Designing a Minibinder Against a GrpB Family Protein

The target was a GrpB family protein from Actinomycetes, and the sequence shown may be only one domain of it. The binder was a minibinder of 73 residues. Their sequences were as follows.

Target: MSGAVPAWAHEKAKLHSYNTEWVGLARAESGRLSDLLAPWLVDGVEHVGSTAVPGLAAKPIVDLMASVRDMDGVVGHCSRDLLAAGWSYVPPELDRRPWRRFFVKPDAAGKRRVAHLHVITAGHARWAEQLAFRDALRRNERLAQEYEILKRRLSEVYGSDREAYTRAKSDFIRTVLRR

Starting binder: QPIFFSSPQQFLAYLYFLLLLISDNDGGDDDDDDDDSFEERLSRVKKIAEDYMKDNGGDDFDDVDKLFKKVAQ

The site on the target combined greasy and charged ground. W8 stood on a helix near the start of the chain. V90 and P91 lay in a loop, L94 on the helix that followed, and V104 and P106 on a strand, and together they offered nonpolar surface. Around them stood many positive charges, among them K59, R96, R97, R100, R113, R126 and K151. The starting binder met this surface in two ways. Its first helix, which included residues 14 to 24, laid mostly nonpolar and aromatic side chains against the greasy parts. The loop after it, rich in aspartates, reached toward the lysines and arginines. Helix 2 added contacts near L94, while helix 3 sat closer to the edge.

The structures and the outcomes alike were computed, the outcomes from a model's own judgement of each interface, and nothing here was measured in a laboratory. Each mutant was compared with the reference, meaning the best design so far, and replaced it only when it was predicted to bind better.

1. Here D34N was predicted to keep binding about steady, so the reference stayed as it was. Binder residue D34 sat in the acidic loop, where its negative charge formed a salt bridge with target R96. Asparagine is similar in size but carries no charge, and N34 made only slight contact with L94, D95 and R97. Binder I3 also lost its contact with target Y89. The small effect may reflect a shared task, since binder D36 formed a salt bridge with the same arginine in the starting design.

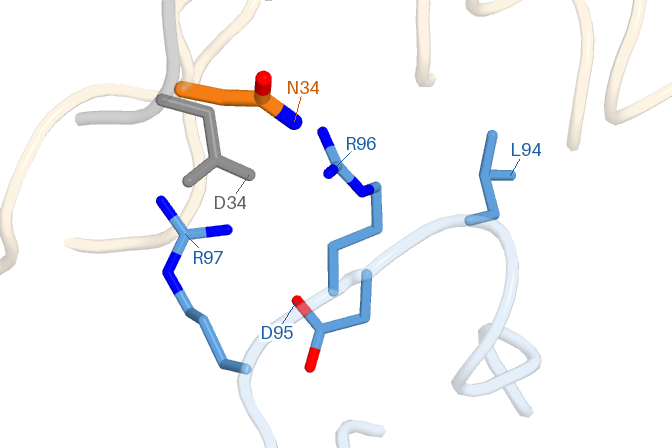
Close-up of D34N, with the old side chain in gray, the new one in orange and target residues L94, D95, R96 and R97 in blue. Each close-up shows one of several predicted models, with close polar atoms joined by dashes; the text counts only contacts that most of the models share.

2. So, the L18A + I48K variant versus the reference: the variant was predicted to bind far more weakly, and it was not carried forward. L18, on helix 1, had rested against target L94. I48, on helix 2, had lain against P91 and E93. With both changes in place, the model could not settle on a reliable placement for the binder, so no new contacts can be read. Alanine offers less nonpolar surface than leucine, and lysine brings a charge to a position where isoleucine had been in nonpolar contact, so either change may have hurt. Because they were made together, the loss cannot be assigned to one of them.

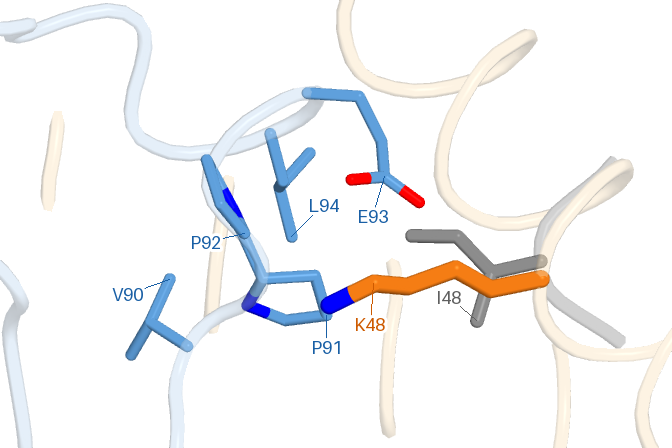
Close-up of I48K, with the variant laid onto the earlier design's pose and target residues V90, P91, P92, E93 and L94 drawn.

3. Should L21Y be adopted, the model predicted, the target would be held more tightly; the change was kept and this mutant became the new reference. L21 lay on helix 1, where its side chain touched target V90 and R113 and its backbone formed a hydrogen bond with R113. Y21 kept all of that and also reached L94 and F102. The likely reason is that the larger aromatic ring covered more of this mostly nonpolar patch. The gain came despite some losses in the acidic loop: D29 lost a backbone hydrogen bond to target D63, D31 no longer lay against R97, and D33 left T166. D31 did gain a backbone hydrogen bond to K169.

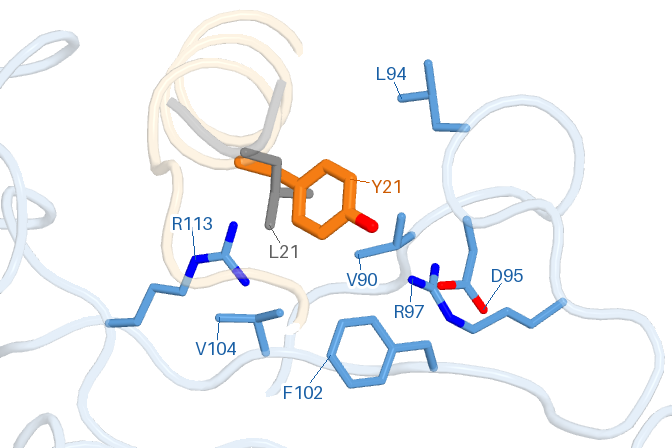
Close-up of L21Y, with target residues V90, L94, D95, R97, F102, V104 and R113 drawn.

4. Our model estimated that D29Q + Q73P greatly diminished binding, and the reference, now carrying Y21, was left unchanged. D29 sat in the acidic loop. Its side chain formed a salt bridge with target K151, and its backbone formed hydrogen bonds with Y147 and K169. Q73, the last residue of the binder, had only slight contact with target A4. No dependable placement was found for the double mutant. Glutamine has no charge and so could not have replaced the salt bridge to K151, which makes D29Q a plausible source of the loss. The pair was never separated, however, so this remains a suspicion.

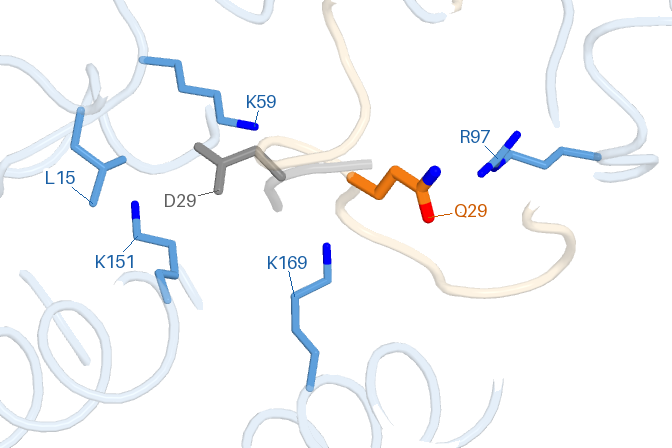
Close-up of D29Q, with the variant laid onto the earlier design's pose and target residues L15, K59, R97, K151 and K169 drawn.

5. Here F17L was predicted to raise binding, and the mutant became the new reference. F17 was on helix 1, against target S88, V90 and V104. The shorter L17 gave up S88 and V90, kept V104 and added P106. Other binder residues also changed their contacts: F5 came to rest on L83, Y14 on S88 and Y16 on K111. In exchange, I3 lost Y89, and Y21 lost both its contact and its backbone hydrogen bond with R113. A plausible reading is that a smaller nonpolar side chain still suited V104 and P106 while letting its neighbors settle differently.

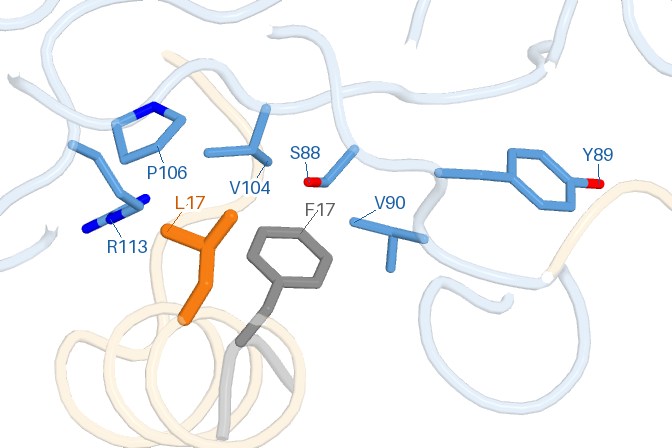
Close-up of F17L, with target residues S88, Y89, V90, V104, P106 and R113 drawn.

6. So, the D26S variant versus the reference: the two were predicted to bind about the same, and the reference stood. D26 lay in the loop just after helix 1. Its side chain formed a salt bridge with target K59, and its backbone formed a hydrogen bond with R113. Serine is smaller and uncharged, and S26 kept only faint contact with those two residues. D31 also lost its contact with R97 and its backbone hydrogen bond to K169. On paper this was a considerable loss, and the contacts do not explain why the predicted effect was so small.

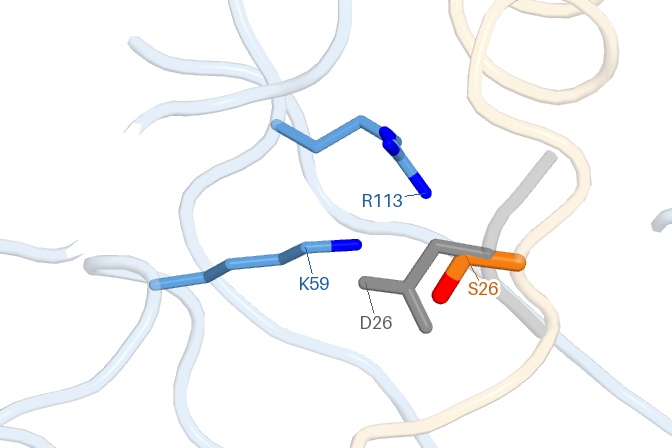
Close-up of D26S, with target residues K59 and R113 drawn.

7. Should L17T be adopted, the model predicted, the target would be held about equally tightly, so L17 was retained. This change returned to the helix 1 position that had just been altered. T17 touched target V104 and P106, as leucine had, and also S88. Nearby, Y16 gained contact with G110, L20 with R113, and Y21 formed a hydrogen bond with R97, while D31 lost its backbone hydrogen bond to K169. Threonine is more polar than leucine but is small, uncharged and partly nonpolar, which may be why it was tolerated here.

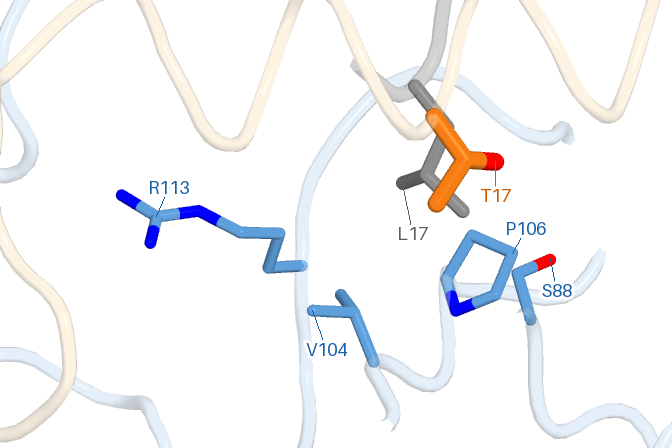
Close-up of L17T, with target residues S88, V104, P106 and R113 drawn.

8. Our model estimated that L17K + E39P diminished binding by a large margin, and neither change was kept. L17 still faced target V104 and P106. E39, on helix 2, both touched target S2 and formed a hydrogen bond with it. The double mutant gave no trustworthy placement. Lysine would have put a charge beside nonpolar residues, while proline fits poorly within most helices, so there were two reasonable suspects. This mutant alone could not tell them apart.

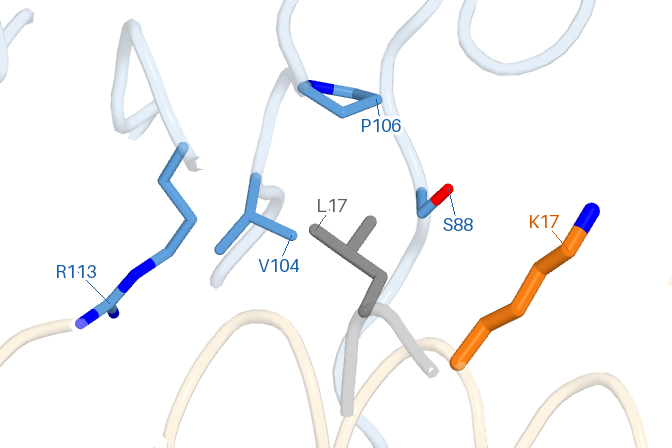
Close-up of L17K, with target residues S88, V104, P106 and R113 drawn.

9. Here L17R was predicted to lower binding greatly, and the reference again kept its leucine. This time position 17 was changed alone. R17 touched target S88 and P106 but lost V104, and the whole binder shifted on the surface. In the new placement Y14 met P91, D26 met Y165, and D32 formed a salt bridge with R126. Meanwhile P2 lost Y89, F5 lost L83 and Y14 lost S88. A long, positively charged side chain probably suited this nonpolar spot badly. The result makes lysine at position 17 more suspect in the previous mutant, though it does not clear E39P.

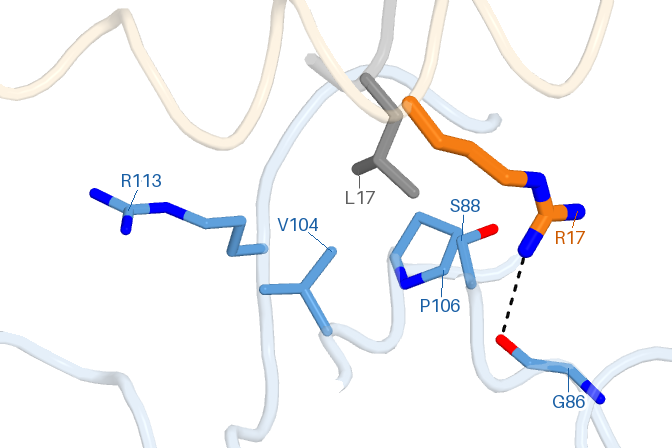
Close-up of L17R, with target residues G86, S88, V104, P106 and R113 drawn.

10. So, the F4Y variant versus the reference: they were predicted to bind about the same, and the change was not adopted. F4 lay in the loop before helix 1, against target R80. Tyrosine keeps the aromatic ring and adds a hydroxyl group, but Y4 made only light contact with R80 and L83. D31 also lost its contact with R97. The weaker local contact carried little predicted cost, which suggests that this position contributed modestly.

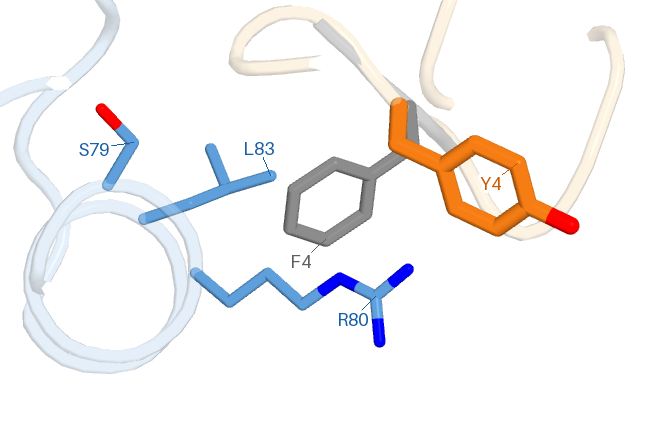
Close-up of F4Y, with target residues S79, R80 and L83 drawn.

11. Should V71I be adopted, the model predicted, the target would be held about as tightly as before, so the reference did not change. V71, on helix 3, had touched target W8. Isoleucine is only slightly larger and equally nonpolar, yet I71 had no lasting contact with the target. Elsewhere, Y16 gained G110 and D24 gained a backbone hydrogen bond to K12, while D26 and D31 lost their backbone hydrogen bonds to R113 and K169. These gains and losses may have roughly offset each other.

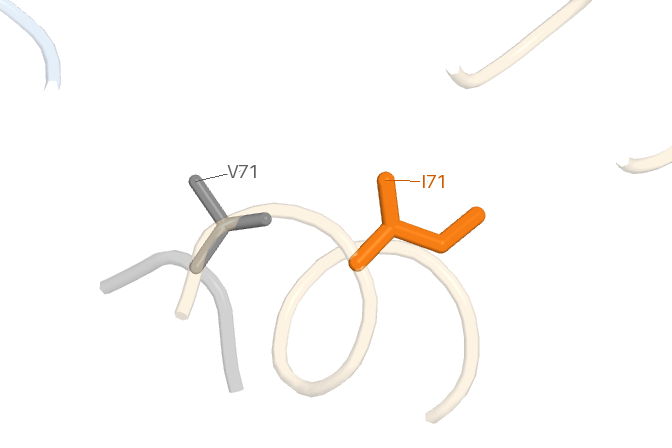
Close-up of V71I, with the old binder laid onto the new pose and no target residue close enough to be drawn.

12. Our model estimated that F4D left binding about unchanged, and F4 stayed in the reference. This was a far more drastic change than tyrosine at the same loop position, replacing a large aromatic ring with a small negative charge. D4 lost the contact with target R80, formed no salt bridge with it, and only grazed L83. D26 also lost its backbone hydrogen bond to R113. That two such different replacements had so little predicted effect supports the view that position 4 was not critical.

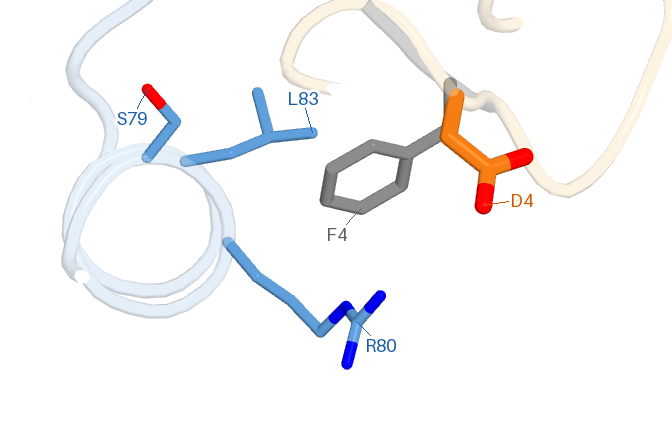
Close-up of F4D, with target residues S79, R80 and L83 drawn.

13. Here L20K + D35P was predicted to raise binding, and the double mutant became the new reference. L20, on helix 1, had rested against target R112. K20 instead used its side chain to form hydrogen bonds with the backbone of W8 and E11. S23 also gained a hydrogen bond from its side chain to the backbone of A9. Y16 lost K111 and D31 lost R97. D35, in the acidic loop, had no lasting target contact before the change, and P35 had none after it. The new polar contacts suggest that lysine helped, but the two changes were not tested apart, and the proline may have contributed in a way the contacts do not show.

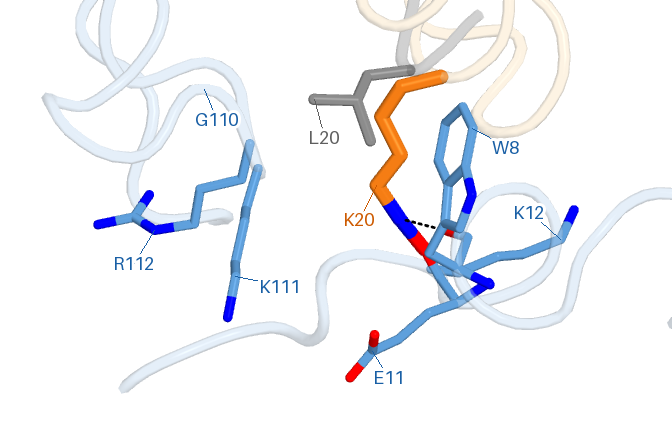
Close-up of L20K, with target residues W8, E11, K12, G110, K111 and R112 drawn.

14. So, the V45Y variant versus the reference: the variant was predicted to bind far more weakly, and V45 was retained. This helix 2 residue rested against target L94. With tyrosine there, the model no longer found a convincing placement. Tyrosine is much bulkier than valine and may not have fitted, but without a reliable structure that remains a guess.

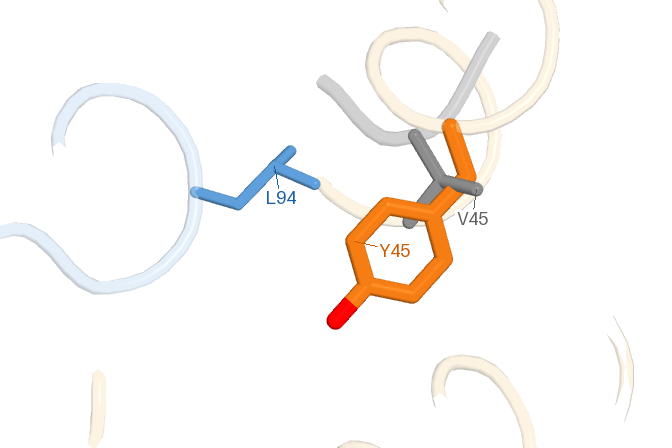
Close-up of V45Y, with target residue L94 drawn.

15. Should K70L be adopted, the model predicted, the target would be held about equally tightly, and the reference was left alone. K70, on helix 3, was only in faint contact with target G3, and L70 was in equally faint contact with P6. Y16 exchanged W8 for K111, and K20 lost its hydrogen bond to the backbone of E11. Replacing a charged side chain with a nonpolar one probably mattered little because position 70 hardly met the target in either form.

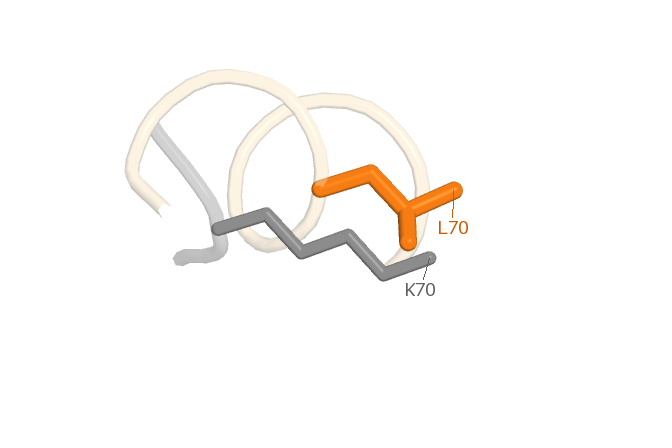
Close-up of K70L, with no target residue close enough to be drawn.

16. Our model estimated that Y16F diminished binding, and the tyrosine was kept. Y16, on helix 1, lay against target W8. F16 kept that contact and added K111. Y21 gained a hydrogen bond with R97, D26 touched K59 and F38 touched A9, while K20 lost its hydrogen bond to the backbone of E11. The change removed only a hydroxyl group, and Y16 had shown no hydrogen bond to the target. The listed contacts therefore do not explain the loss.

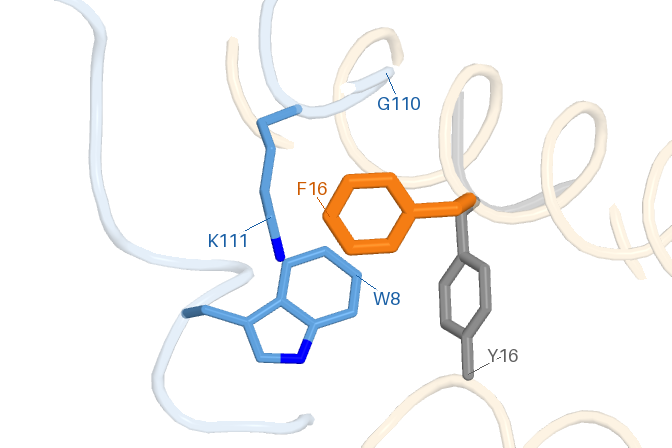
Close-up of Y16F, with target residues W8, G110 and K111 drawn.

17. Here I3L was predicted to keep binding about steady, and the reference remained in place. I3, in the loop before helix 1, had made slight contact with target Y89 and P91. L3 rested more firmly on Y89, but K20 again lost its hydrogen bond to the backbone of E11. Leucine and isoleucine are equal in size and similarly nonpolar, which fits the small predicted effect.

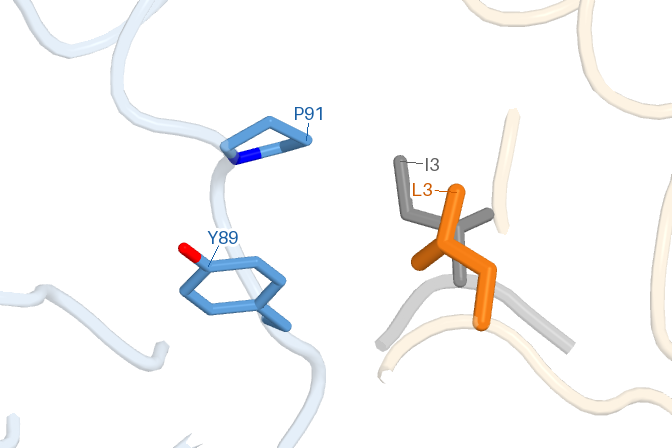
Close-up of I3L, with target residues Y89 and P91 drawn.

The best design was therefore the reference that mutant 13 had established. It differed from the starting binder by L21Y, F17L, L20K and D35P, and it was predicted to bind far better than that binder.

Final binder: QPIFFSSPQQFLAYLYLLLKYISDNDGGDDDDDDPDSFEERLSRVKKIAEDYMKDNGGDDFDDVDKLFKKVAQ

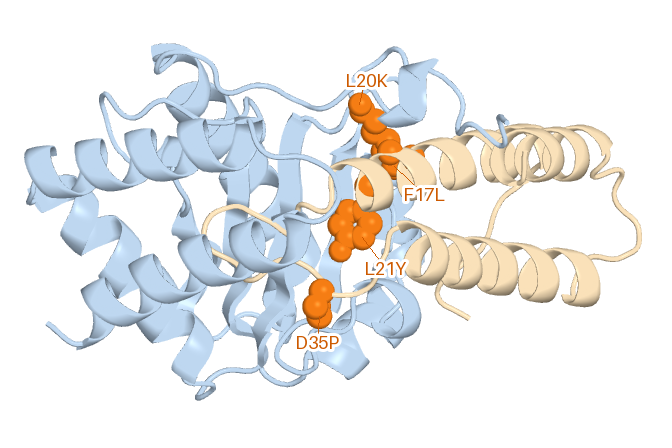
The whole final complex, with the target in pale blue, the binder in pale orange and the side chains that differ from the start shown as orange spheres.

What this target wants from a binder, as far as the predictions show, is a first helix closely matched to its surface. At position 21 they favored a tyrosine, which spread over V90, L94, F102 and R113. At position 17, facing V104 and P106, they favored a small, uncharged side chain: leucine was preferred to phenylalanine, threonine was about as good as leucine, and arginine was strongly disfavored. At position 16, beside W8, tyrosine was preferred to phenylalanine for reasons the contacts did not reveal. Lysine at position 20 looked useful for reaching the backbone of W8 and E11, although it was tested only together with D35P.

Around L94, the predictions favored keeping the valine at position 45 and avoiding a tyrosine there. The nonpolar residues at 18 and 48 are also best kept, with the caution that they were changed only as a pair. In the acidic loop, negative charge suited the many lysines and arginines, but not every aspartate was equally important. Neutral residues were tolerated at 26 and 34, whereas losing D29, which paired with K151, coincided with a large predicted loss in a double mutant. Positions 3, 4, 70 and 71 tolerated the changes tried and offered little improvement. The predictions thus advise against placing a positive charge against V104 and P106, or bulk against L94 at position 45, and against judging a change by its number of contacts alone.